# Side-chain swaps in a minibinder for a Pontibacterium DUF3768 protein

The target was a DUF3768 domain-containing protein from Pontibacterium, possibly a single domain of it.

Target sequence: MNERTELIRKYNDSFRSRVADPIACQHLIDADLLHIHFTVGIGALTGGGPGYLEILGAVQNAEISEGNDPYGEHDFGAFEHKGAKCYWKFDYYDKLKARGSEDPADLDLTLRVLTIMLASEY

Starting binder sequence: MSPELRERVEEYVIGLRSKRRRLVERGELPEDLAKVNLWAAAPTILIGDPSVDRVAAERERVGESAGPPTVETFDQVIEVLRRILAQ

Predicted starting complex, target first:
Amino acid sequence: MNERTELIRKYNDSFRSRVADPIACQHLIDADLLHIHFTVGIGALTGGGPGYLEILGAVQNAEISEGNDPYGEHDFGAFEHKGAKCYWKFDYYDKLKARGSEDPADLDLTLRVLTIMLASEY
Amino acid sequence: MSPELRERVEEYVIGLRSKRRRLVERGELPEDLAKVNLWAAAPTILIGDPSVDRVAAERERVGESAGPPTVETFDQVIEVLRRILAQ
């Protein structure tokens, strides 16, 4: 695994490990490093509000199977929540969220968008 | 400084650079950011670490001015945090 991929993986793991901590997660959001998107299906599944924090706990604790991670970036995973099959996924944008990041290994250039969705919505 | 705190400070500095870039490109900050006192906010990331004293010393040395953060304000705060990270 090359150095660029190792950095991308490190950042994805580091950010995901903090999404269920409201204070730590807010620090990432305030630093223009992270945005979290819950799909309509996840809103319905969780009821919103505290339910969002609960499903973020599932995302934080989800394992990544090798079959779902062919490039080693840890940017996608599957998990089950309240009996539904769900996915989480990082996408890498520029800071204006206008286009893809020029270098996902460079935090000064990148906004990570974590999307949480039902498998049926993917 | 613990590795975890070092990472938090590095992330905070990235956030400051992002906001500085926005100020340069657009000539202004959103109202909420324009009301933030950067010299008051920066020590909060360092609570419990001796390096907080270096921020306080630099704040006193430069003599912060009232009003919205300027590009110079961002540069001053970024530089003191960068020096702390370099130790």
């Amino acid at each position: 695994m090359n150095e660029r991929t190792e950095l991308i993986r490190k950042y994805n793991d580091s950010f995901r490990s903090r999404v269920a901590d409201p204070i730590a997660c807010q620090h990432l959001i305030d630093a223009d490093l992270l945005h979290i998107h819950f799909t309509v299906g996840i809103g319905a599944l969780t009821g919103g509000g505290p339910g969002y924090l609960e499903i973020l706990g599932a995302v934080q604790n989800a394992e990544i199977s090798e079959g779902n991670d062919p490039y080693g970036e840890h940017d996608f995973g599957a998990f089950e929540h309240k009996g539904a099959k769900c996915y989480w996924k990082f996408d890498y944008y520029d800071k204006l969220k206008a286009r893809g990041s020029e270098d996902p290994a460079d935090l000064d250039l990148t906004l990570r968008v974590l999307t949480i969705m039902l498998a049926s919505e993917y | 400084m613990s590795p975890e705190l070092r990472e938090r400070v590095e992330e905070y500095v990235i956030g400051l650079r992002s906001k500085r870039r926005r100020l340069v490109e657009r000539g202004e900050l959103p109202e909420d950011l324009a009301k933030v006192n950067l010299w008051a906010a920066a020590p909060t990331i360092l609570i419990g670490d001796p390096s907080v004293d270096r921020v306080a010393a630099e704040r006193e040395r430069v003599g912060e001015s009232a009003g919205p953060p300027t590009v110079e304000t961002f540069d001053q705060v970024i530089e003191v945090l960068r020096r702390i990270l370099a130790q």

Every structure and binding outcome described here came from computational prediction, and none was measured.

## Along the binder's first helix

Step 1 changed the starting binder in two places: I to P at position 14 and R to Q at position 26. I14 had rested against target L107 and D108, while R26 only grazed target L96. The pair was expected to hurt binding badly, and no reliable complex emerged. Proline disrupts helices, making it the likelier cause, although neither swap was tested alone.

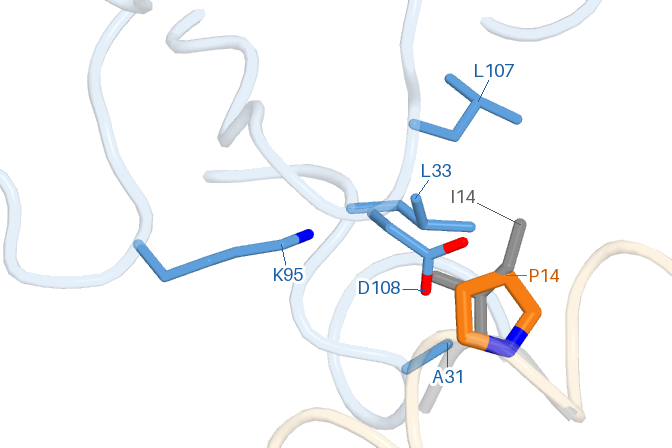
I to P at position 14, overlaid on the earlier pose near target L107 and D108, with the old side chain gray, the new one orange and target residues blue. Each close-up shows one of several predicted models, with close polar atoms joined by dashes; some don't hold up in repeat predictions, and the text doesn't count them.

Step 2 swapped E to D at position 7, where the glutamate had made a hydrogen bond to target S14 and a salt bridge with target R18. This was expected to help, and the variant became the working design. The shorter aspartate kept the charge but held no steady contact with the target, so the contacts did not explain the gain.

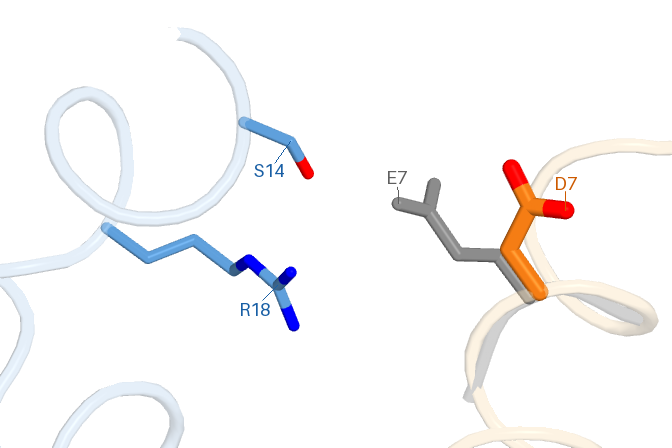
E to D at position 7, with target S14 and R18.

Step 3 combined E to F at position 11 with G to L at position 15. E11 had paired with target R18 and lain against target L33, and G15 had just brushed target A31. Together the swaps were expected to hurt severely and were dropped. The binder could not be placed with confidence. Lost charge pairing or added bulk could have been responsible.

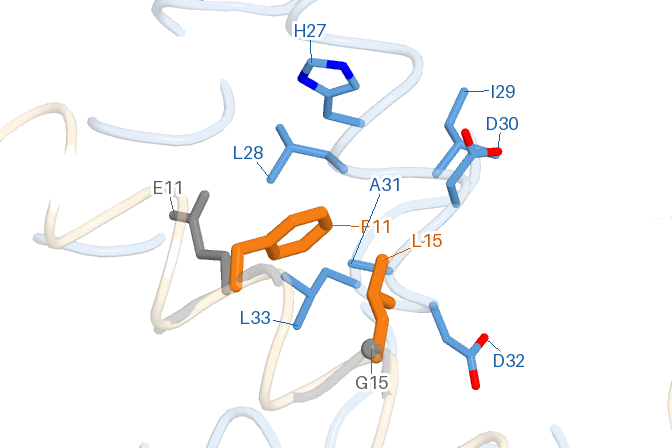
E to F at position 11 and G to L at position 15, overlaid on the earlier pose near target L28, A31 and L33.

Step 4 tried G to F at position 15, beside target A31, and K to H at position 19, whose lysine had hydrogen-bonded to the backbone of target D30. A large loss of binding was expected, leaving the working design unchanged. No dependable pose was found. A ring may not have fitted in place of glycine, or histidine may have lacked the reach of lysine.

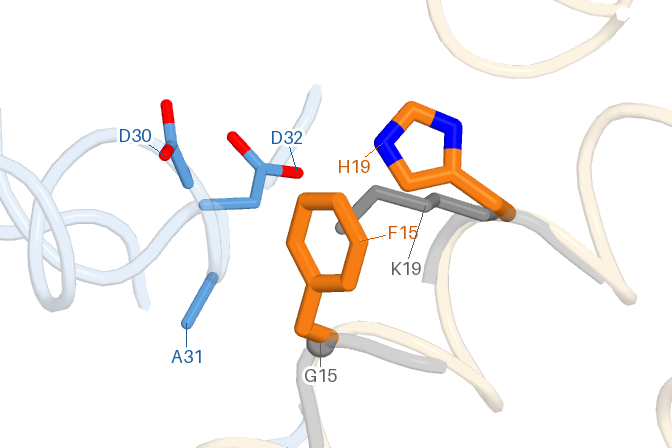
G to F at position 15 and K to H at position 19, overlaid on the earlier pose by target D30, A31 and D32.

## Around target R18 and A31

Step 5 swapped R to F at position 8, where the arginine had sat close to the like charge of target R18. The swap was expected to help and was carried forward. F8 packed against target R18, A24, H27 and L28, probably replacing repulsion with a well-fitted nonpolar surface.

The pose shifted as well. The backbone of binder E4 gained a hydrogen bond to target R18, and binder E11 left target L33, gaining packing on target Y11 and a hydrogen bond to target S14. Binder S18 lost its hydrogen bond to target D32.

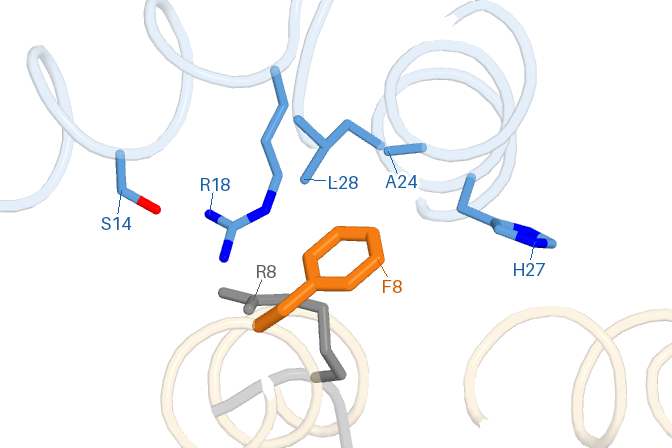
R to F at position 8, with target R18, A24, H27 and L28.

Step 6 made the swap K to W at position 19. The lysine had hydrogen-bonded to the backbone of target D30 and lain along target A31 and D32. Tryptophan was expected to hurt greatly and was not kept. With no credible complex to inspect, the reason was uncertain, but this acidic patch plausibly suited a flexible, positive side chain better than a rigid ring.

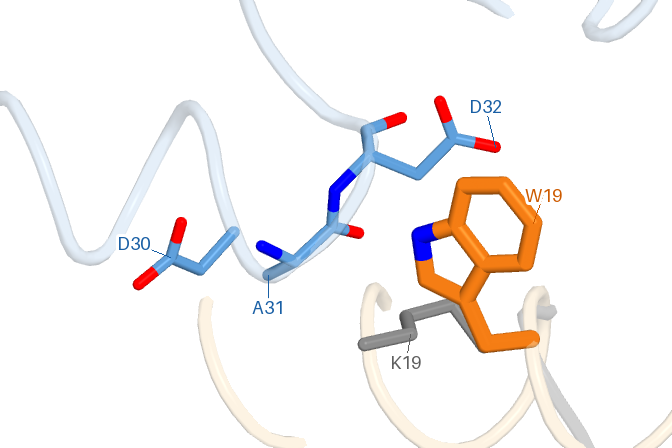
K to W at position 19, overlaid on the earlier pose by target D30, A31 and D32.

Step 7 paired F to W at position 8 with L to M at position 33, in the binder's second helix. F8 had packed on target R18, A24, H27 and L28, and binder L33 on target D30 and D32. The combination was expected to hurt substantially and was set aside. In a shifted pose, W8 retained only A24 and H27, and M33 made no lasting contact. Binder E4 lost its bond to target R18, and binder E11 came away from target Y11 and L107. The larger ring may have displaced the helix, though the methionine could also have contributed.

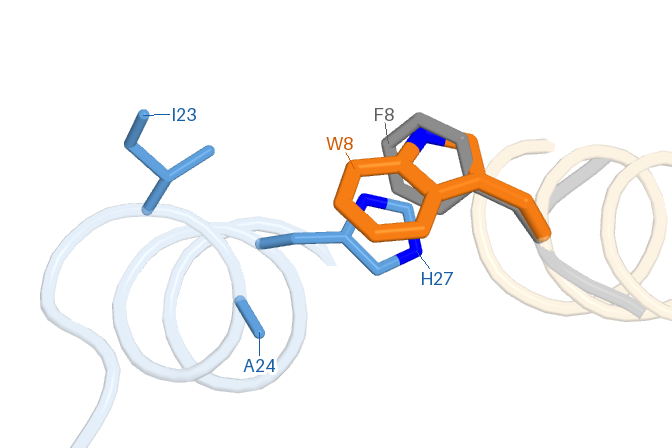
F to W at position 8, with the old binder overlaid on the new pose by target I23, A24 and H27.

Step 8 tested G to L at position 15 alone, where the glycine lightly touched target A31 and L33. It was expected to do serious harm, so glycine stayed. No trustworthy pose resulted, as in both earlier steps that enlarged this residue. The helix probably passed too close to the target here to admit a bulky side chain.

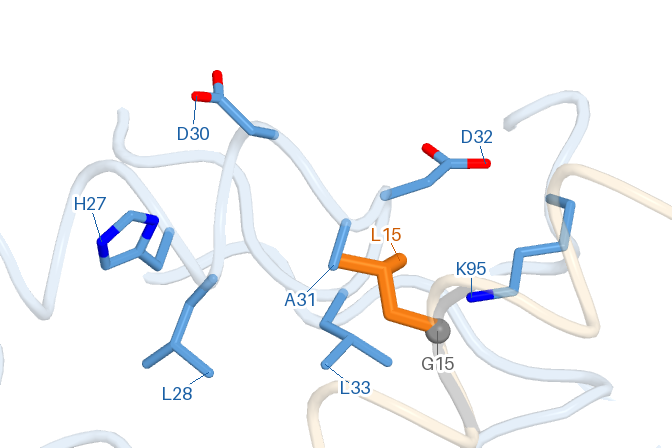
G to L at position 15, overlaid on the earlier pose near target A31, D32 and L33.

## Near target K10 and Y11

Step 9 introduced E to I at position 11 and R to A at position 22. E11 had packed on target Y11 and L107, hydrogen-bonded to target S14 and formed a salt bridge with target R18. R22 had paired with target D32 and bonded to the backbone of target K95. The two swaps were expected to help, and both entered the working design.

I11 settled against target Y11, F15 and L107, while A22 made no steady contact. As the pose moved, binder D7 packed on target K10, binder E10 formed a salt bridge with that lysine, and binder F8 reached target S14. Binder E4, Y12 and I14 lost contacts with target R18, A31 and D108, respectively. A nonpolar residue on a nonpolar patch was a plausible source of the gain, but the swaps were not separated.

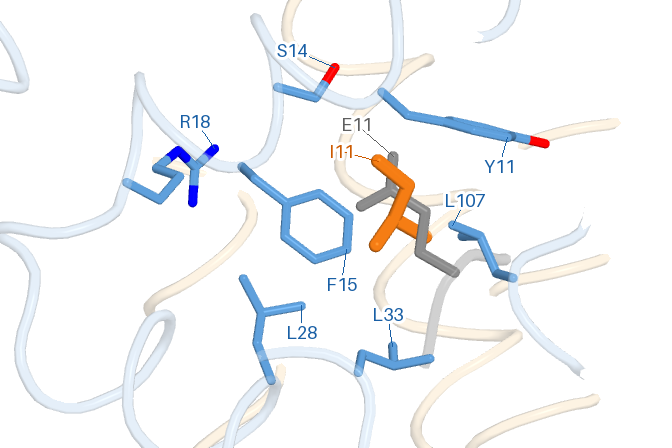
E to I at position 11, with target Y11, F15 and L107.

Step 10 swapped D to Q at position 7, where the aspartate now packed against target K10 and formed a salt bridge with it. The change was expected to hurt heavily and was discarded. The binder had no convincing placement. Glutamine is both neutral and longer, and either difference might have mattered.

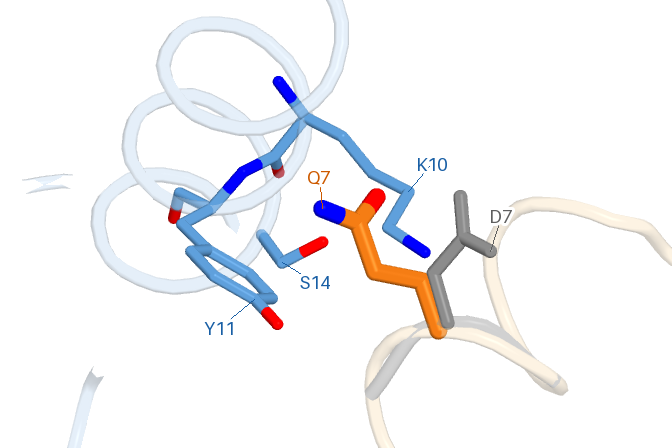
D to Q at position 7, overlaid on the earlier pose by target K10, Y11 and S14.

Step 11 tried L to T at position 5, which only skimmed target R18. Little difference in binding was expected, and the working design kept its leucine. T5 skimmed the same arginine, suggesting a peripheral site, although binder F8 lost contact with target S14 and binder I45 with target A24.

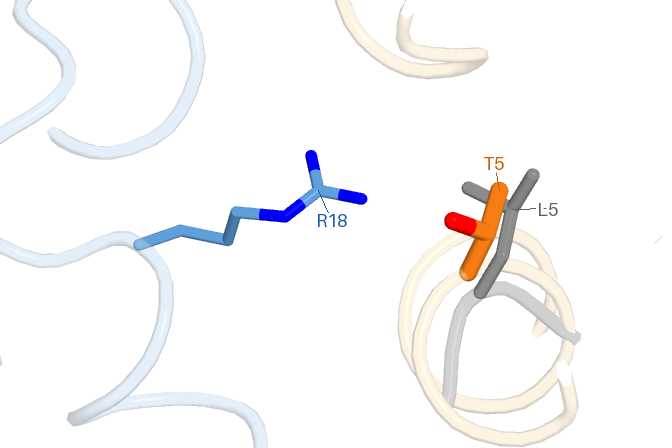
L to T at position 5, with target R18.

Step 12 made the swaps I to E at position 11 and L to M at position 33. I11 had packed on target Y11, F15 and L107, and binder L33 on target D30. This pair was expected to hurt sharply and went no further. No reliable pose was obtained. Returning a charge to the nonpolar patch may have been costly, but M33 had also appeared in the large loss of step 7, so the cause remained open.

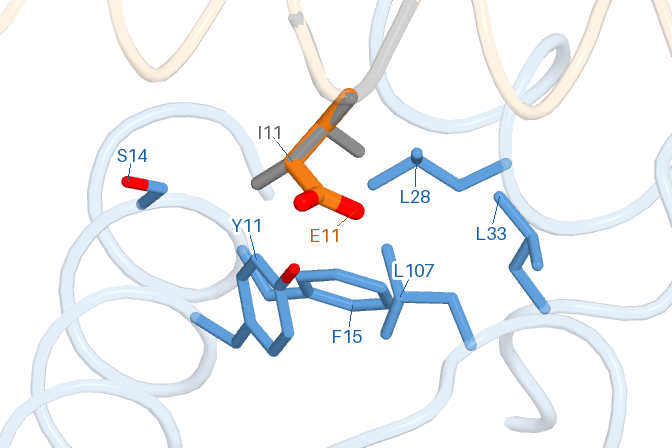
I to E at position 11, overlaid on the earlier pose by target Y11, F15 and L107.

## The centre and rim of the interface

Step 13 swapped F to Y at position 8, whose ring lay against target S14, R18, A24 and L28. The added hydroxyl was expected to hurt considerably, and phenylalanine was retained. Y8 still packed on R18 and A24 and gained a hydrogen bond to the A24 backbone, but no longer met S14 or L28. Binder I45 and I47 both lost their contacts with target R18. The new bond apparently could not make up for poorer packing.

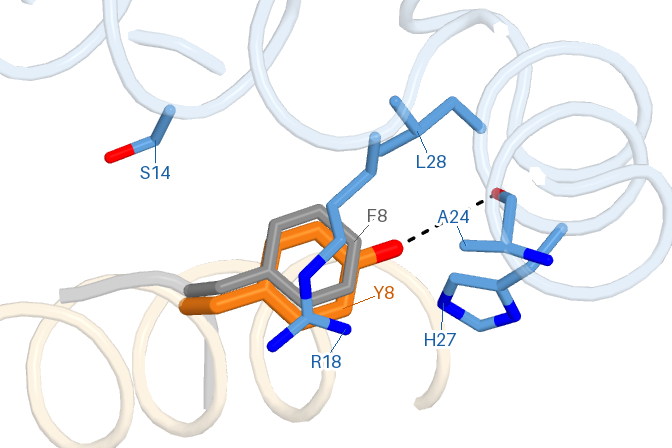
F to Y at position 8, with target S14, R18, A24 and L28.

Step 14 swapped D to E at position 7, restoring the starting residue at the site that packed and paired with target K10. Binding was expected to suffer greatly, so aspartate remained. E7 kept both interactions, but binder E10 lost its salt bridge with K10 and binder I47 its packing on target R18. Taken with steps 2 and 10, this suggested that a short side chain mattered here, and that charge alone was not enough.

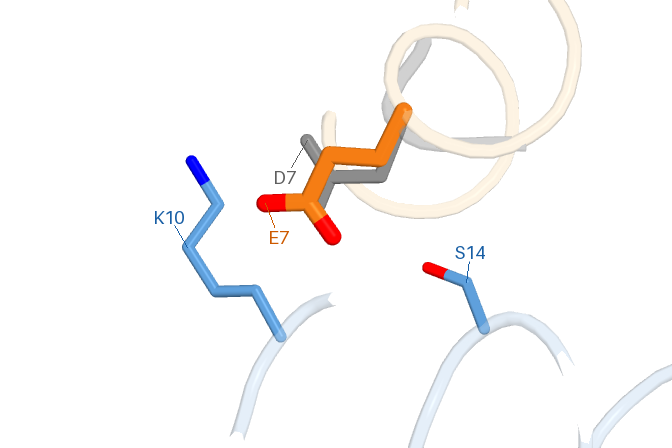
D to E at position 7, with target K10 and S14.

Step 15 combined F to Q at position 8 with Y to K at position 12. F8 had packed on target S14, R18, A24 and L28, while Y12 had leaned on target H27 and made a backbone hydrogen bond with it. The swaps were expected to hurt a great deal and were rejected. No confident binding arrangement was found. Removing both rings probably stripped away much of the packing, though the share of each was unknown.

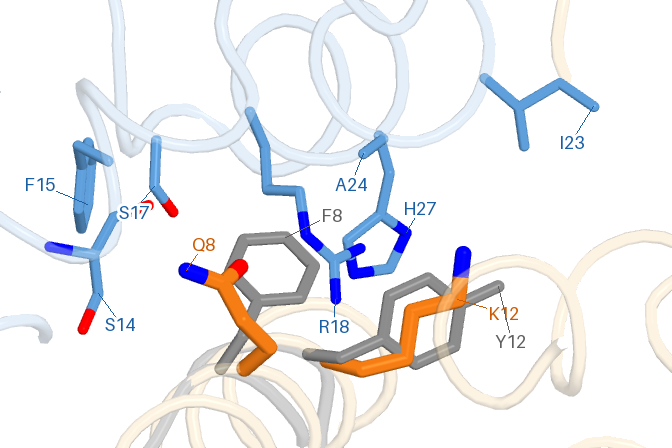
F to Q at position 8 and Y to K at position 12, overlaid on the earlier pose near target R18, A24 and H27.

Step 16 swapped R to E at position 21, reversing the charge of a residue that formed a salt bridge with target D108. This was expected neither to help nor to hurt appreciably, and the arginine stayed. E21 had no persistent target contact. The bridge seemed dispensable, perhaps because it lay at the rim, where water weakens charge pairing.

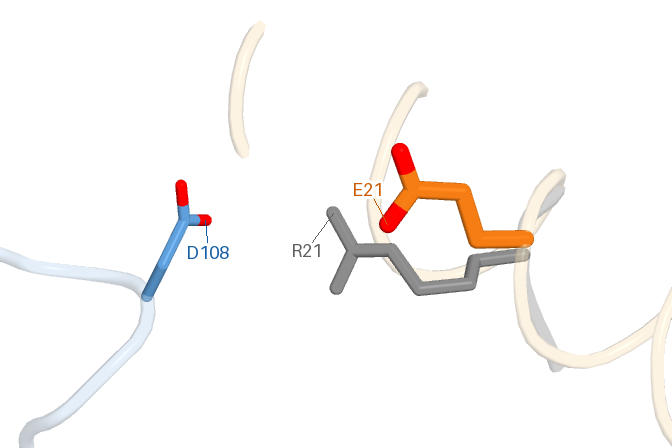
R to E at position 21, with target D108.

Step 17 tried F to L at position 8, again replacing the ring that met target S14, R18, A24 and L28. Leucine was expected to hurt markedly and was not adopted. The binder took a different pose, with L8 against target Y11. Nonpolar character evidently did not suffice, and the size and flat shape of phenylalanine probably helped seat the helix.

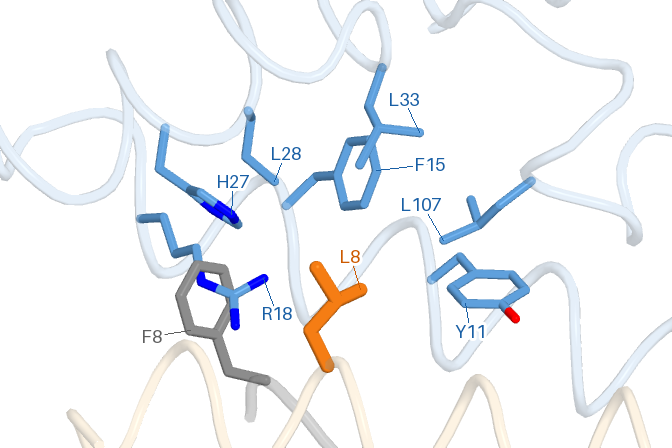
F to L at position 8, with target Y11, R18, H27 and L28.

Step 18 swapped I to L at position 11, which had packed on target Y11, F15 and L107. A large drop in binding was expected, and isoleucine was kept. L11 held on to F15 but traded Y11 and L107 for target S14 and L28. Binder F8 lost target S14, and binder I47 lost target R18. Since the two residues are isomers, the position of the branch probably determined the fit.

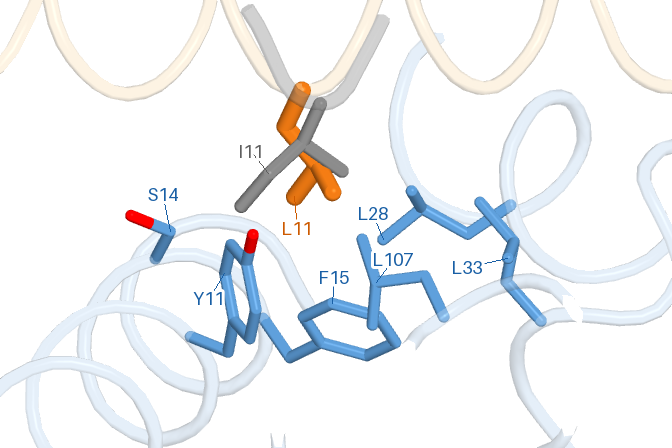
I to L at position 11, with target Y11, S14, F15, L28 and L107.

## What the target wants from a binder

The best design overall came from step 9 and carried E to D at position 7, R to F at position 8, E to I at position 11 and R to A at position 22. It had a confidently modelled interface and was predicted to bind far better than the starting binder.

Final binder sequence: MSPELRDFVEIYVIGLRSKRRALVERGELPEDLAKVNLWAAAPTILIGDPSVDRVAAERERVGESAGPPTVETFDQVIEVLRRILAQ

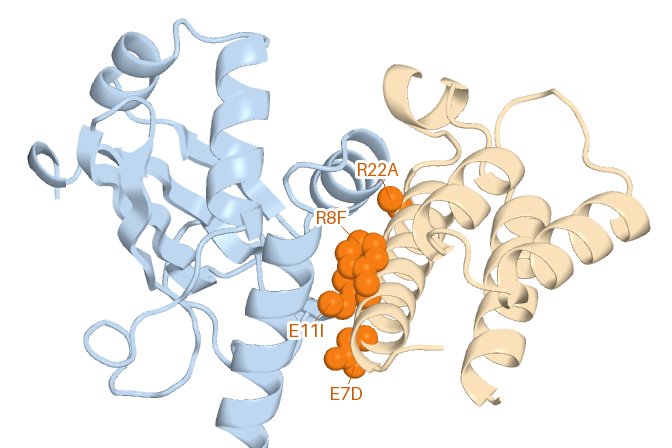
The whole final complex, with the target pale blue, the binder pale orange and side chains that differ from the start shown as orange spheres.

The predictions favored a closely fitted first helix centred on binder positions 8 and 11. Position 8 was best served by phenylalanine against target S14, R18, A24 and L28, and position 11 by isoleucine against target Y11, F15 and L107. Around them, the models favored a short acid at position 7, sharing target K10 with binder E10, along with glycine at position 15 and a flexible lysine at position 19 near target H27, D30 and A31.

Binder Y12 and L16 on target H27, I14 on target L107, L33 on target D30, and T44, I45 and I47 around target I23, A24 and R18 added to the modelled interface, but none was tested alone. Positions 5 and 21 each tolerated the swap tried, and the salt bridge from position 22 was not needed for a predicted gain.

The predictions argued against bulk at position 15, tryptophan at position 19, longer side chains at position 7 and, less directly, proline within the helix. They also disfavored seemingly conservative replacements, namely tyrosine or leucine at position 8 and leucine at position 11. On this surface, predicted binding appeared to depend more on side-chain shape than on adding or preserving polar contacts.